Client: Which surface of the target does this antibody Fv cover? The target is a Hedgehog/Intein (Hint) domain-containing protein from Alphaproteobacteria, possibly just one domain of it.

Target sequence: MINSKTAIELQGIAALGGSLEVDGSRYTALELQGIAALLWPNAYLKVHNSASKTAMEMQDIASIKPGQVVFA

Starting design: VH: QVQLVQSGAEVKKPGSSVKVSCKASGYTLSDYNIHWVRQAPGQGLEWIGVIFVKYDITAYNQKFKGRATITADKSTSTAYMELSSLRSEDTAVYYCARTQKPNDLYDALFAVWGQGTLVTVSS VL: QIQLTQSPSSLSASVGDRVTITCSASSSVDDMYWYQQKPGKAPKAWIYKTSNLQSGVPSRFSGSGSGTDYTLTISSLQPEDFATYYCQQGSLLPLTFGGGTKVEIK

Co-folded model of the target and the binder:
Amino acid sequence: MINSKTAIELQGIAALGGSLEVDGSRYTALELQGIAALLWPNAYLKVHNSASKTAMEMQDIASIKPGQVVFA
Amino acid sequence: QVQLVQSGAEVKKPGSSVKVSCKASGYTLSDYNIHWVRQAPGQGLEWIGVIFVKYDITAYNQKFKGRATITADKSTSTAYMELSSLRSEDTAVYYCARTQKPNDLYDALFAVWGQGTLVTVSS
Amino acid sequence: QIQLTQSPSSLSASVGDRVTITCSASSSVDDMYWYQQKPGKAPKAWIYKTSNLQSGVPSRFSGSGSGTDYTLTISSLQPEDFATYYCQQGSLLPLTFGGGTKVEIK
């Protein structure tokens, strides 16, 4: 899982069609929403360490690209 | 001698579209990203979006997604921004801007600016 | 999106005064960028990556800050510094600007 890239670097990867597995404890909910927003239709964001996020935060992230976000 | 030269001012009616051009000179267009920013009269700056010219891939401010289209033509060294379904609140000066570092998605500095294009939307 | 709040929205000061403009982000950012804009002109890159002056920017300008709080300071205001200054974050798309600070000379 990724934990050393900045949010805008991950946004760049998503904008180019990449799927990502990230350490959710290293990114804010706003950052994770911003990354998810740039995913291509068949790409995925997997958020590890999702206990770092509240249920409300997880709902907000998941709503950005329904079916494309995985919490672990 | 790096320069961005934009097309001239336009007067548009609500519901129409406008396409602003941004011609690059003094460098290779595909080596840098081009951003579009607007400024309503007496107001601040608002980011519209970016084209990563090398990859022909865009990202938009969600406020403009569905209405804004950013493109580039490498053969004429020209970037374009088209805004559709125009409203009076779209009256603004539209700027293109180039980043400082080549091929760096993460470079956020708008080092070179076009002169701006006034788009007036009125009945 | 990350919102940037500049303070003050405008100010008047005398030549020679120390002027400080603040920019507060709604969440932490890595760096801050600053632009100077004079009436009728495009903005100019002024300060990049928080504290680095663009080429040709007078040494009376400085930038500092971290996290959510950043400043631009003019140590001794000059008549040519009459302009509006904008902060900008580059940490998360969409890129965002502060509302601007208009600096007027008394």

Consultant: It covers a mostly helical patch where hydrophobic I8, L16 and L30 lie among polar Q11 and acidic E9 and E31. Bare residue names belong to the target, while binder residues carry HC or LC for heavy or light chain, numbered sequentially along each chain.

HC Y55 and HC I57 rest against L16, and HC Y106 against I8 and E9. LC L92 meets Q11, L30 and E31. LC L93 lies against I8 and Q11, with a hydrogen bond from its backbone to Q11, and LC S91 bonds to I8 backbone to backbone.

Every effect I report comes from assessing a predicted interface, so structures and outcomes are both computed, not measured.

Client: For the first round, explain briefly how LC L93V changes binding.

Consultant: It erodes predicted binding severely. The leucine, in CDR-L3, reaches I8 and Q11, whereas the valine variant cannot be placed reliably on the target. Valine is shorter and branches next to the backbone, so it probably cannot fill the same space. The starting design remains the reference, meaning the best so far, on which each round builds.

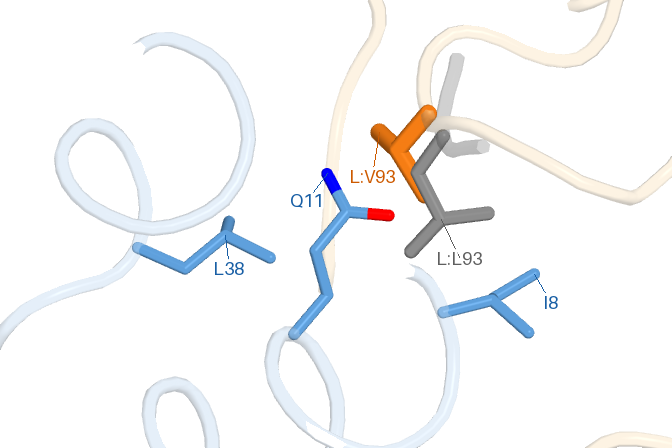
LC L93V laid onto the earlier pose near I8, Q11 and L38, with the old side chain gray, the new one orange and target residues blue. These views use one predicted model apiece and draw its polar contacts as dashes; the discussion ignores those that don't recur across predictions.

Client: What happens to affinity with HC L105I + HC Y106F + LC L92I?

Consultant: Predicted affinity falls sharply, and no dependable complex emerges. In CDR-H3, HC L105 has no steady contact beforehand, and HC Y106 loses its hydroxyl beside I8 and E9. LC L92 changes its branching against Q11, L30 and E31. Each replacement looks conservative, but I cannot say which does the harm.

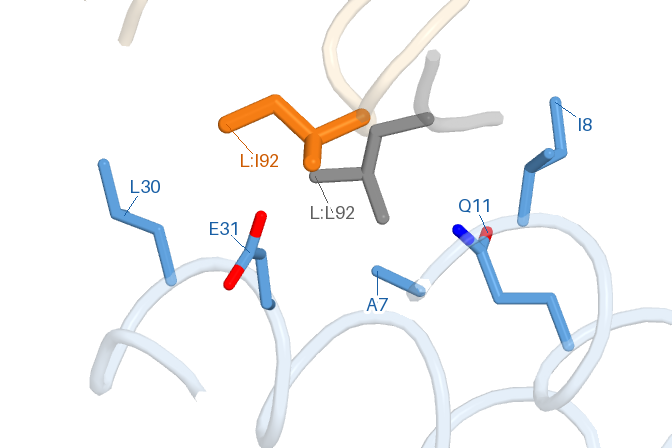
LC L92I with A7, I8, Q11, L30 and E31.

Client: Rate LC S27F + LC D30Q as positive, negative or null for affinity.

Consultant: Strongly negative, by the prediction. These CDR-L1 residues only graze the target, LC S27 at L30 and LC D30 at T6. With a ring added and a charge removed, the binder's placement becomes uncertain. Such faint contacts do not explain so large a loss.

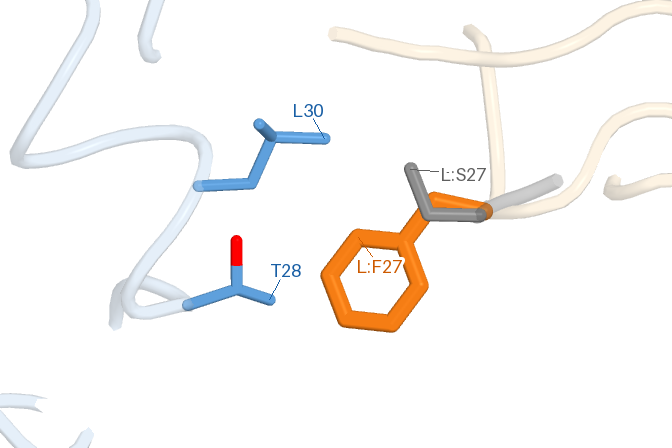
LC S27F beside T28 and L30.

Client: True or false: HC I34M + HC Y106D binds less tightly than the reference.

Consultant: False; it is predicted to bind far more tightly, and becomes the reference. Where the tyrosine lies against I8 and E9, HC D106 hydrogen-bonds to T6, in a target loop, and still touches E9 despite their like charges. HC L105 now reaches I8, and HC F52 meets A15 and L16.

Removing the bulky ring may let both loops settle closer. HC position 34, in CDR-H1, has no steady contact before or after, but could act indirectly, so the credit belongs to the pair.

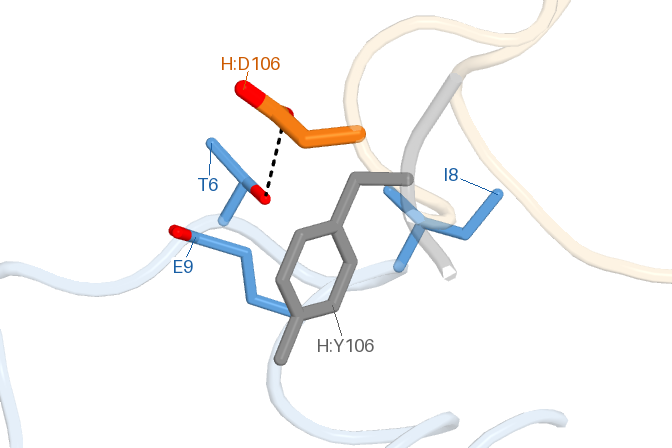
HC Y106D with T6, I8 and E9.

Client: Claim: LC L93F makes a better binder than the reference. Agree or disagree?

Consultant: Disagree; its modelled binding is worse. Phenylalanine keeps the contacts with I8 and Q11 and the backbone hydrogen bond, but HC F52 loses A15. The larger ring may shift how the whole binder sits.

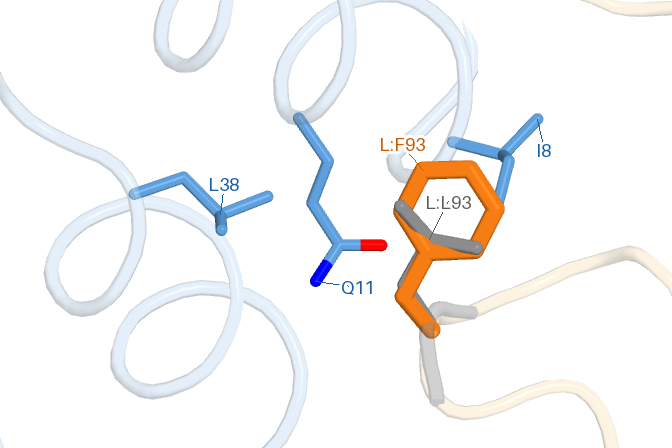
LC L93F among I8, Q11 and L38.

Client: How does HC F52Y change binding?

Consultant: It boosts predicted binding and is carried forward. This CDR-H2 ring keeps L16 and gives up A15, while HC L105 moves from I8 to E9 and G12. The added hydroxyl has no evident hydrogen-bond partner on the target, so the benefit may come from the rearranged packing.

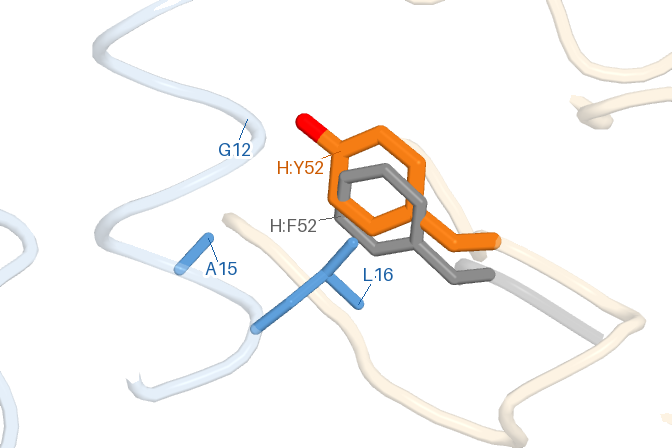
HC F52Y next to G12, A15 and L16.

Client: What happens to affinity when LC S27Y + LC L95I is introduced?

Consultant: Computed affinity falls. The tyrosine turns a glancing contact with L30 into real packing, LC position 95 still only brushes I8, and HC L105 adds L16. These contacts do not explain the decline, and they show that touching more of the target need not help.

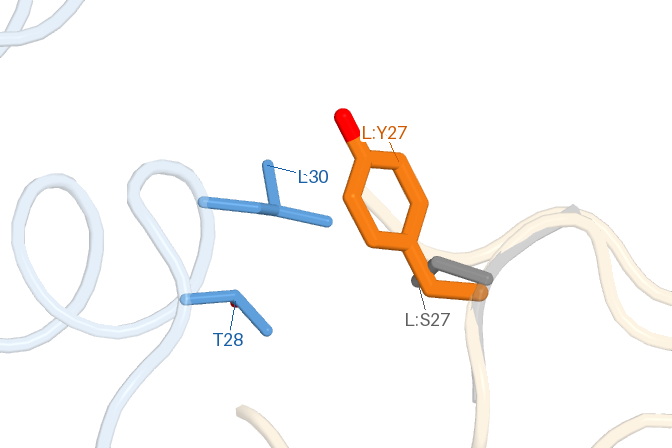
LC S27Y beside T28 and L30.

Client: Is LC S91V + LC L93T positive, negative or null?

Consultant: Very negative, the prediction says, with no credible bound arrangement. In the reference, LC S91 bonds to the backbone of I8, and LC L93 covers I8 and Q11. Both new residues branch next to the backbone, which could strain CDR-L3. Threonine also resembles the valine that fares badly alone at LC position 93.

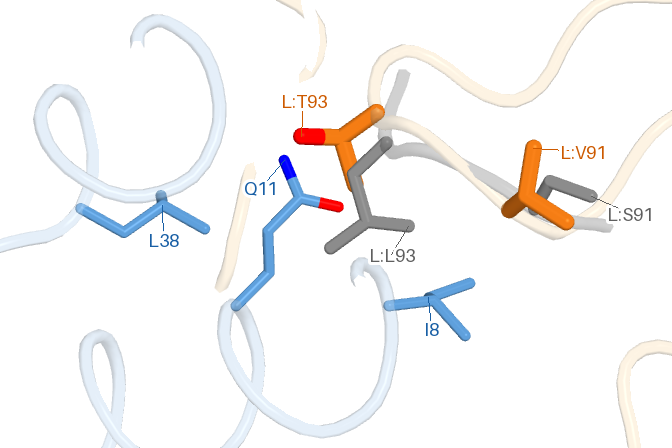
LC S91V + LC L93T laid onto the earlier pose, with I8, Q11 and L38.

Client: True or false: HC D106H + LC S91F + LC L93M binds less tightly than the reference.

Consultant: True, it is expected to bind far less tightly. The original residues hydrogen-bond to T6, I8 and Q11 respectively, so both chains' footholds change together. The variant's position is too uncertain to show which bonds survive.

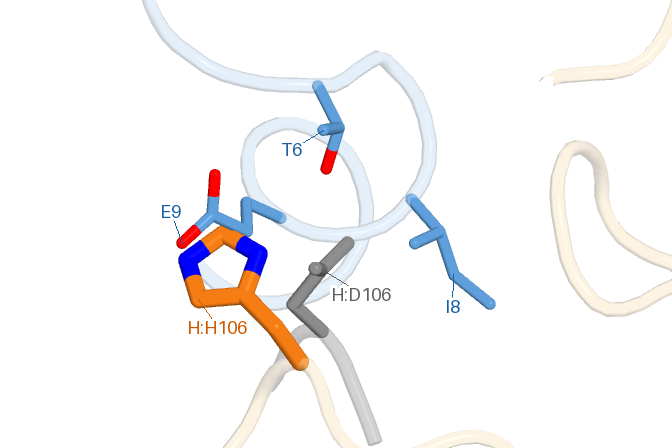
HC D106H overlaid on the earlier pose, with T6, I8 and E9.

Client: Suppose I claim that LC S91F + LC L93Y beats the reference. Do you agree?

Consultant: I disagree; it is modelled as much worse and finds no convincing fit. The serine and leucine hold CDR-L3 against I8 and Q11 through backbone hydrogen bonds. Such bonds need a close approach, which two added rings might obstruct.

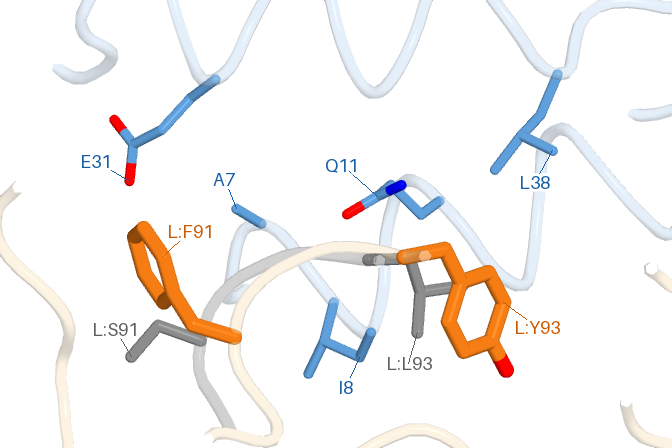
LC S91F + LC L93Y with A7, I8, Q11, E31 and L38.

Client: What does HC D106G + LC L92Q + LC L93F do to binding?

Consultant: It greatly erodes predicted binding, leaving no trustworthy structure. Glycine removes the side chain that bonds to T6, glutamine puts a polar group beside L30, and phenylalanine over I8 and Q11 is already unfavorable alone. Any of them may contribute.

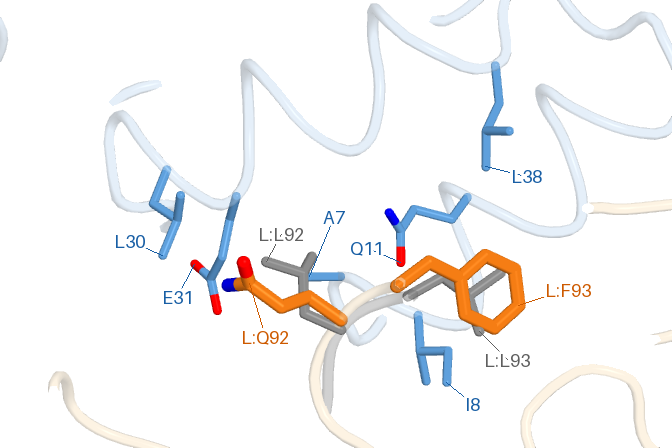
LC L92Q + LC L93F laid onto the earlier pose, near I8, Q11, L30 and E31.

Client: Where does affinity go with HC I57V + HC L105I + LC L93V?

Consultant: It falls steeply in the prediction, and the docking is unresolved. In the reference, HC I57 touches L16 and W40, HC L105 touches E9 and G12, and LC L93 touches I8 and Q11. All three stay hydrophobic, so shape seems to matter. LC L93V might suffice to explain the loss, which leaves the other two unjudged.

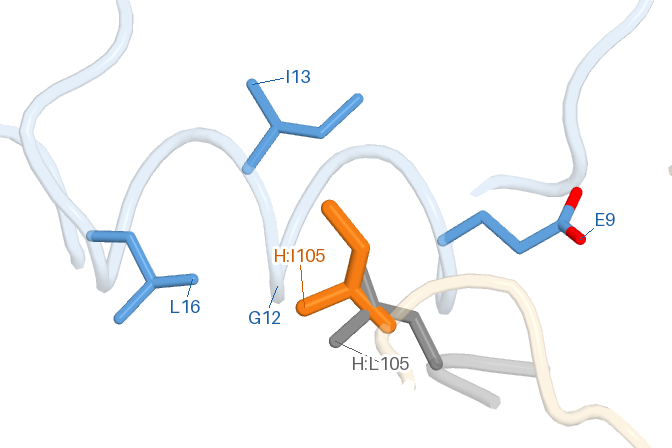
HC L105I with E9, G12, I13 and L16.

Client: How would you rate HC I57L + HC A108Y + LC L93H for affinity?

Consultant: Heavily negative, as computed, with no reliable placement. Leucine reshapes the side chain facing L16 and W40, tyrosine adds bulk where HC A108 just skims I8, and histidine brings a polar ring to I8 and Q11. Crowding or poorer hydrophobic cover around I8 is plausible, but no cause is isolated.

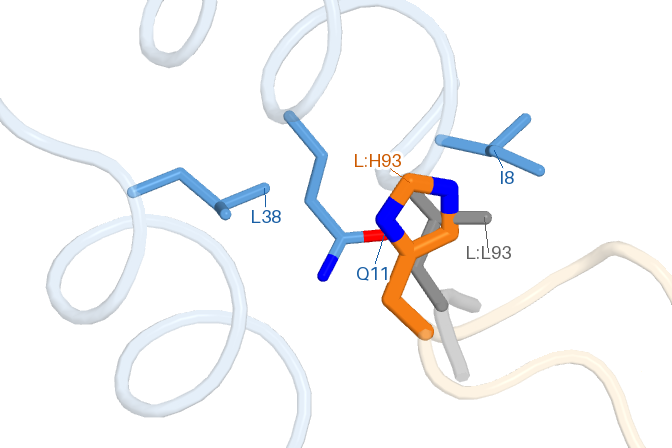
LC L93H overlaid on the earlier pose, with I8, Q11 and L38.

Client: True or false: LC G90A + LC S91Y + LC L93F loosens binding relative to the reference.

Consultant: True, predicted binding is far weaker. All three original residues lie by I8: the glycine grazes it, the serine bonds to its backbone and the leucine presses against it. Enlarging them together may overfill that space, though there is no dependable structure to confirm it.

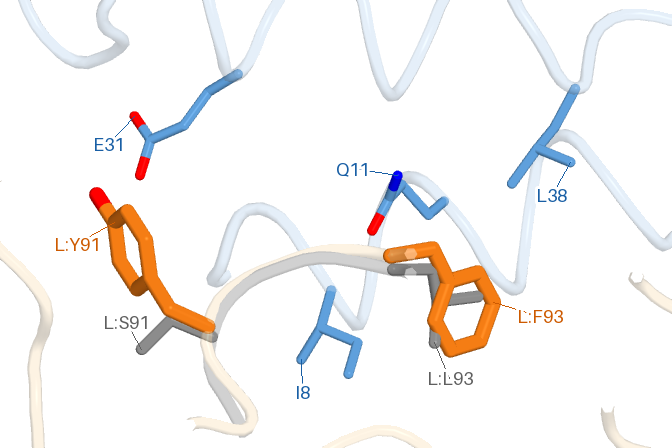
LC S91Y + LC L93F laid onto the earlier pose, with I8, Q11, E31 and L38.

Client: Claim: HC I57G + LC S27V + LC S91M is a better binder than the reference. Agree or disagree?

Consultant: Agree, it is predicted to bind better, and it becomes the reference. LC V27 sits against L30, which the serine only brushes. LC M91 gives up the backbone bond to I8 for light contacts with A7, I8 and E31. HC G57 loses W40 and scarcely reaches L16, while HC Y52 gains G12.

Hydrophobic cover for L30 and more room for CDR-H2 may outweigh the lost contacts, but the three replacements cannot be credited separately.

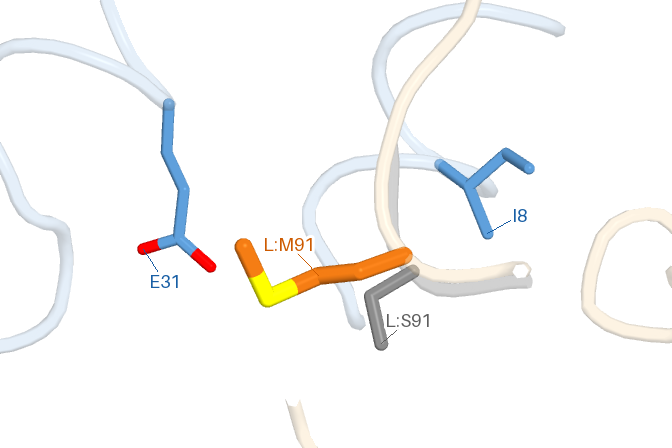
LC S91M near I8 and E31.

Client: Explain how LC G90F changes binding.

Consultant: It erodes modelled binding. The ring lies against I8, which glycine hardly reaches, but HC L105 loses its packing with G12, and HC D106 its packing with T6. The extra bulk in CDR-L3 may prop CDR-H3 away from the target.

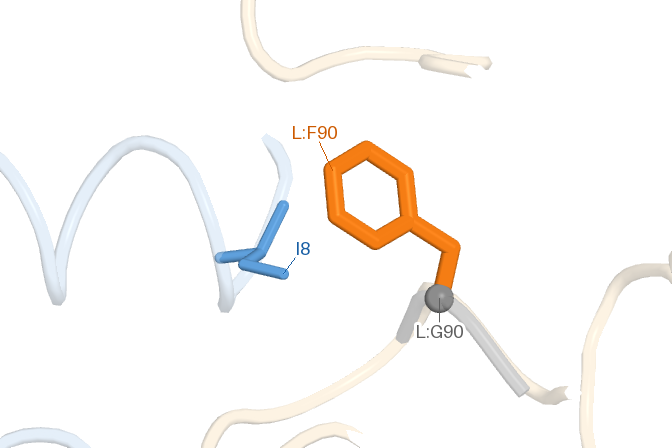
LC G90F beside I8.

Client: What happens to affinity with HC T58D + LC L92I + LC L93R?

Consultant: Expected affinity falls a long way, and no clear binding mode remains. Aspartate adds a charge where HC T58 skims A15, and both leucines around Q11 change. Arginine next to hydrophobic I8 looks a poor match, though this round does not test it alone.

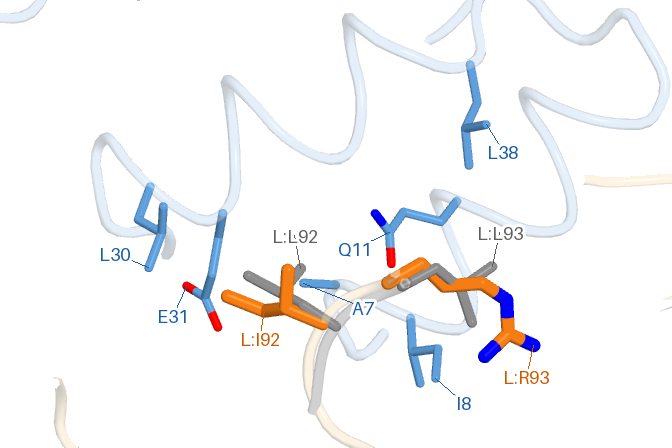
LC L92I + LC L93R overlaid on the earlier pose, near I8, Q11, L30 and E31.

Client: Rate LC L93Y alone: positive, negative or null?

Consultant: Negative, going by the prediction. Tyrosine keeps I8, Q11 and the backbone bond, and adds L38, while LC M91 gains a backbone bond to Q11. However, LC D30 now sits near E31, and their negative charges may repel. Since phenylalanine also loses ground here, a ring may simply fit less well than leucine.

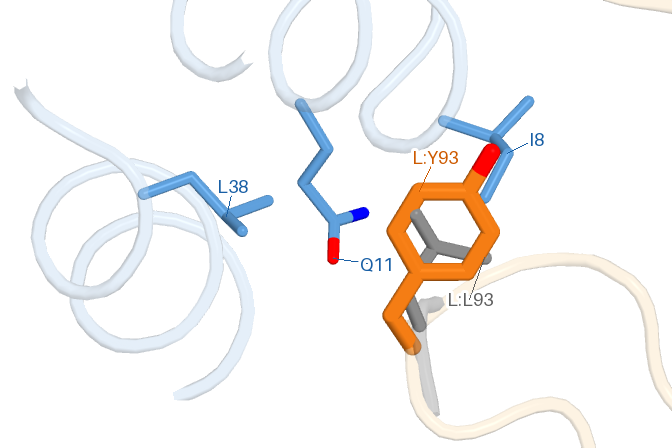
LC L93Y among I8, Q11 and L38.

Client: Which design comes out best overall?

Consultant: The one carrying HC I34M + HC F52Y + HC I57G + HC Y106D + LC S27V + LC S91M. It is predicted to bind far better than the start, and its interface is modelled with confidence.

Its sequence: VH: QVQLVQSGAEVKKPGSSVKVSCKASGYTLSDYNMHWVRQAPGQGLEWIGVIYVKYDGTAYNQKFKGRATITADKSTSTAYMELSSLRSEDTAVYYCARTQKPNDLDDALFAVWGQGTLVTVSS VL: QIQLTQSPSSLSASVGDRVTITCSASVSVDDMYWYQQKPGKAPKAWIYKTSNLQSGVPSRFSGSGSGTDYTLTISSLQPEDFATYYCQQGMLLPLTFGGGTKVEIK

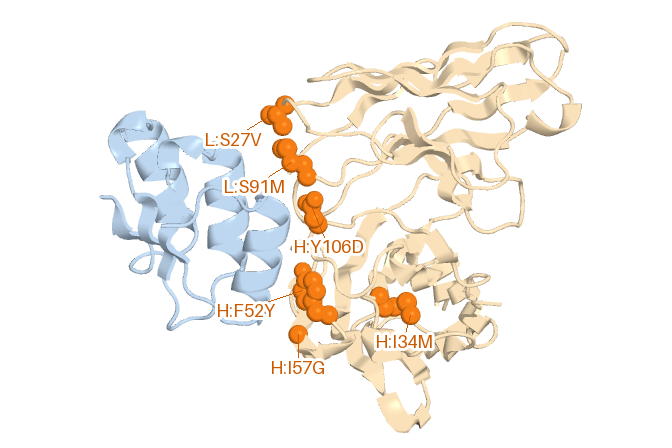
The whole final complex, with the target pale blue, the binder pale orange and side chains that differ from the start as orange spheres.

Client: So what does this target want from a binder?

Consultant: The predictions favor leucine at LC position 93, against I8 and Q11. Phenylalanine and tyrosine are worse there, and valine far worse. Beside it, LC L92 spans Q11, L30 and E31, although its alternatives appear only in combinations. The compact, hydrophobic LC V27 adds cover for L30.

On the heavy chain, they favor tyrosine over phenylalanine at HC position 52, over G12 and L16. Further packing comes from HC Y55 on L16, the small HC A59 on L38, and HC L105 on E9 and G12. A short hydrogen-bond partner for T6 appears to suit HC position 106, with the caveat that the aspartate arrives together with HC I34M.

They argue against a ring at LC position 90, and against changing several interface residues along with LC L93. Above all, they discourage adding bulk around I8, where a new contact for one loop can cost another loop its packing.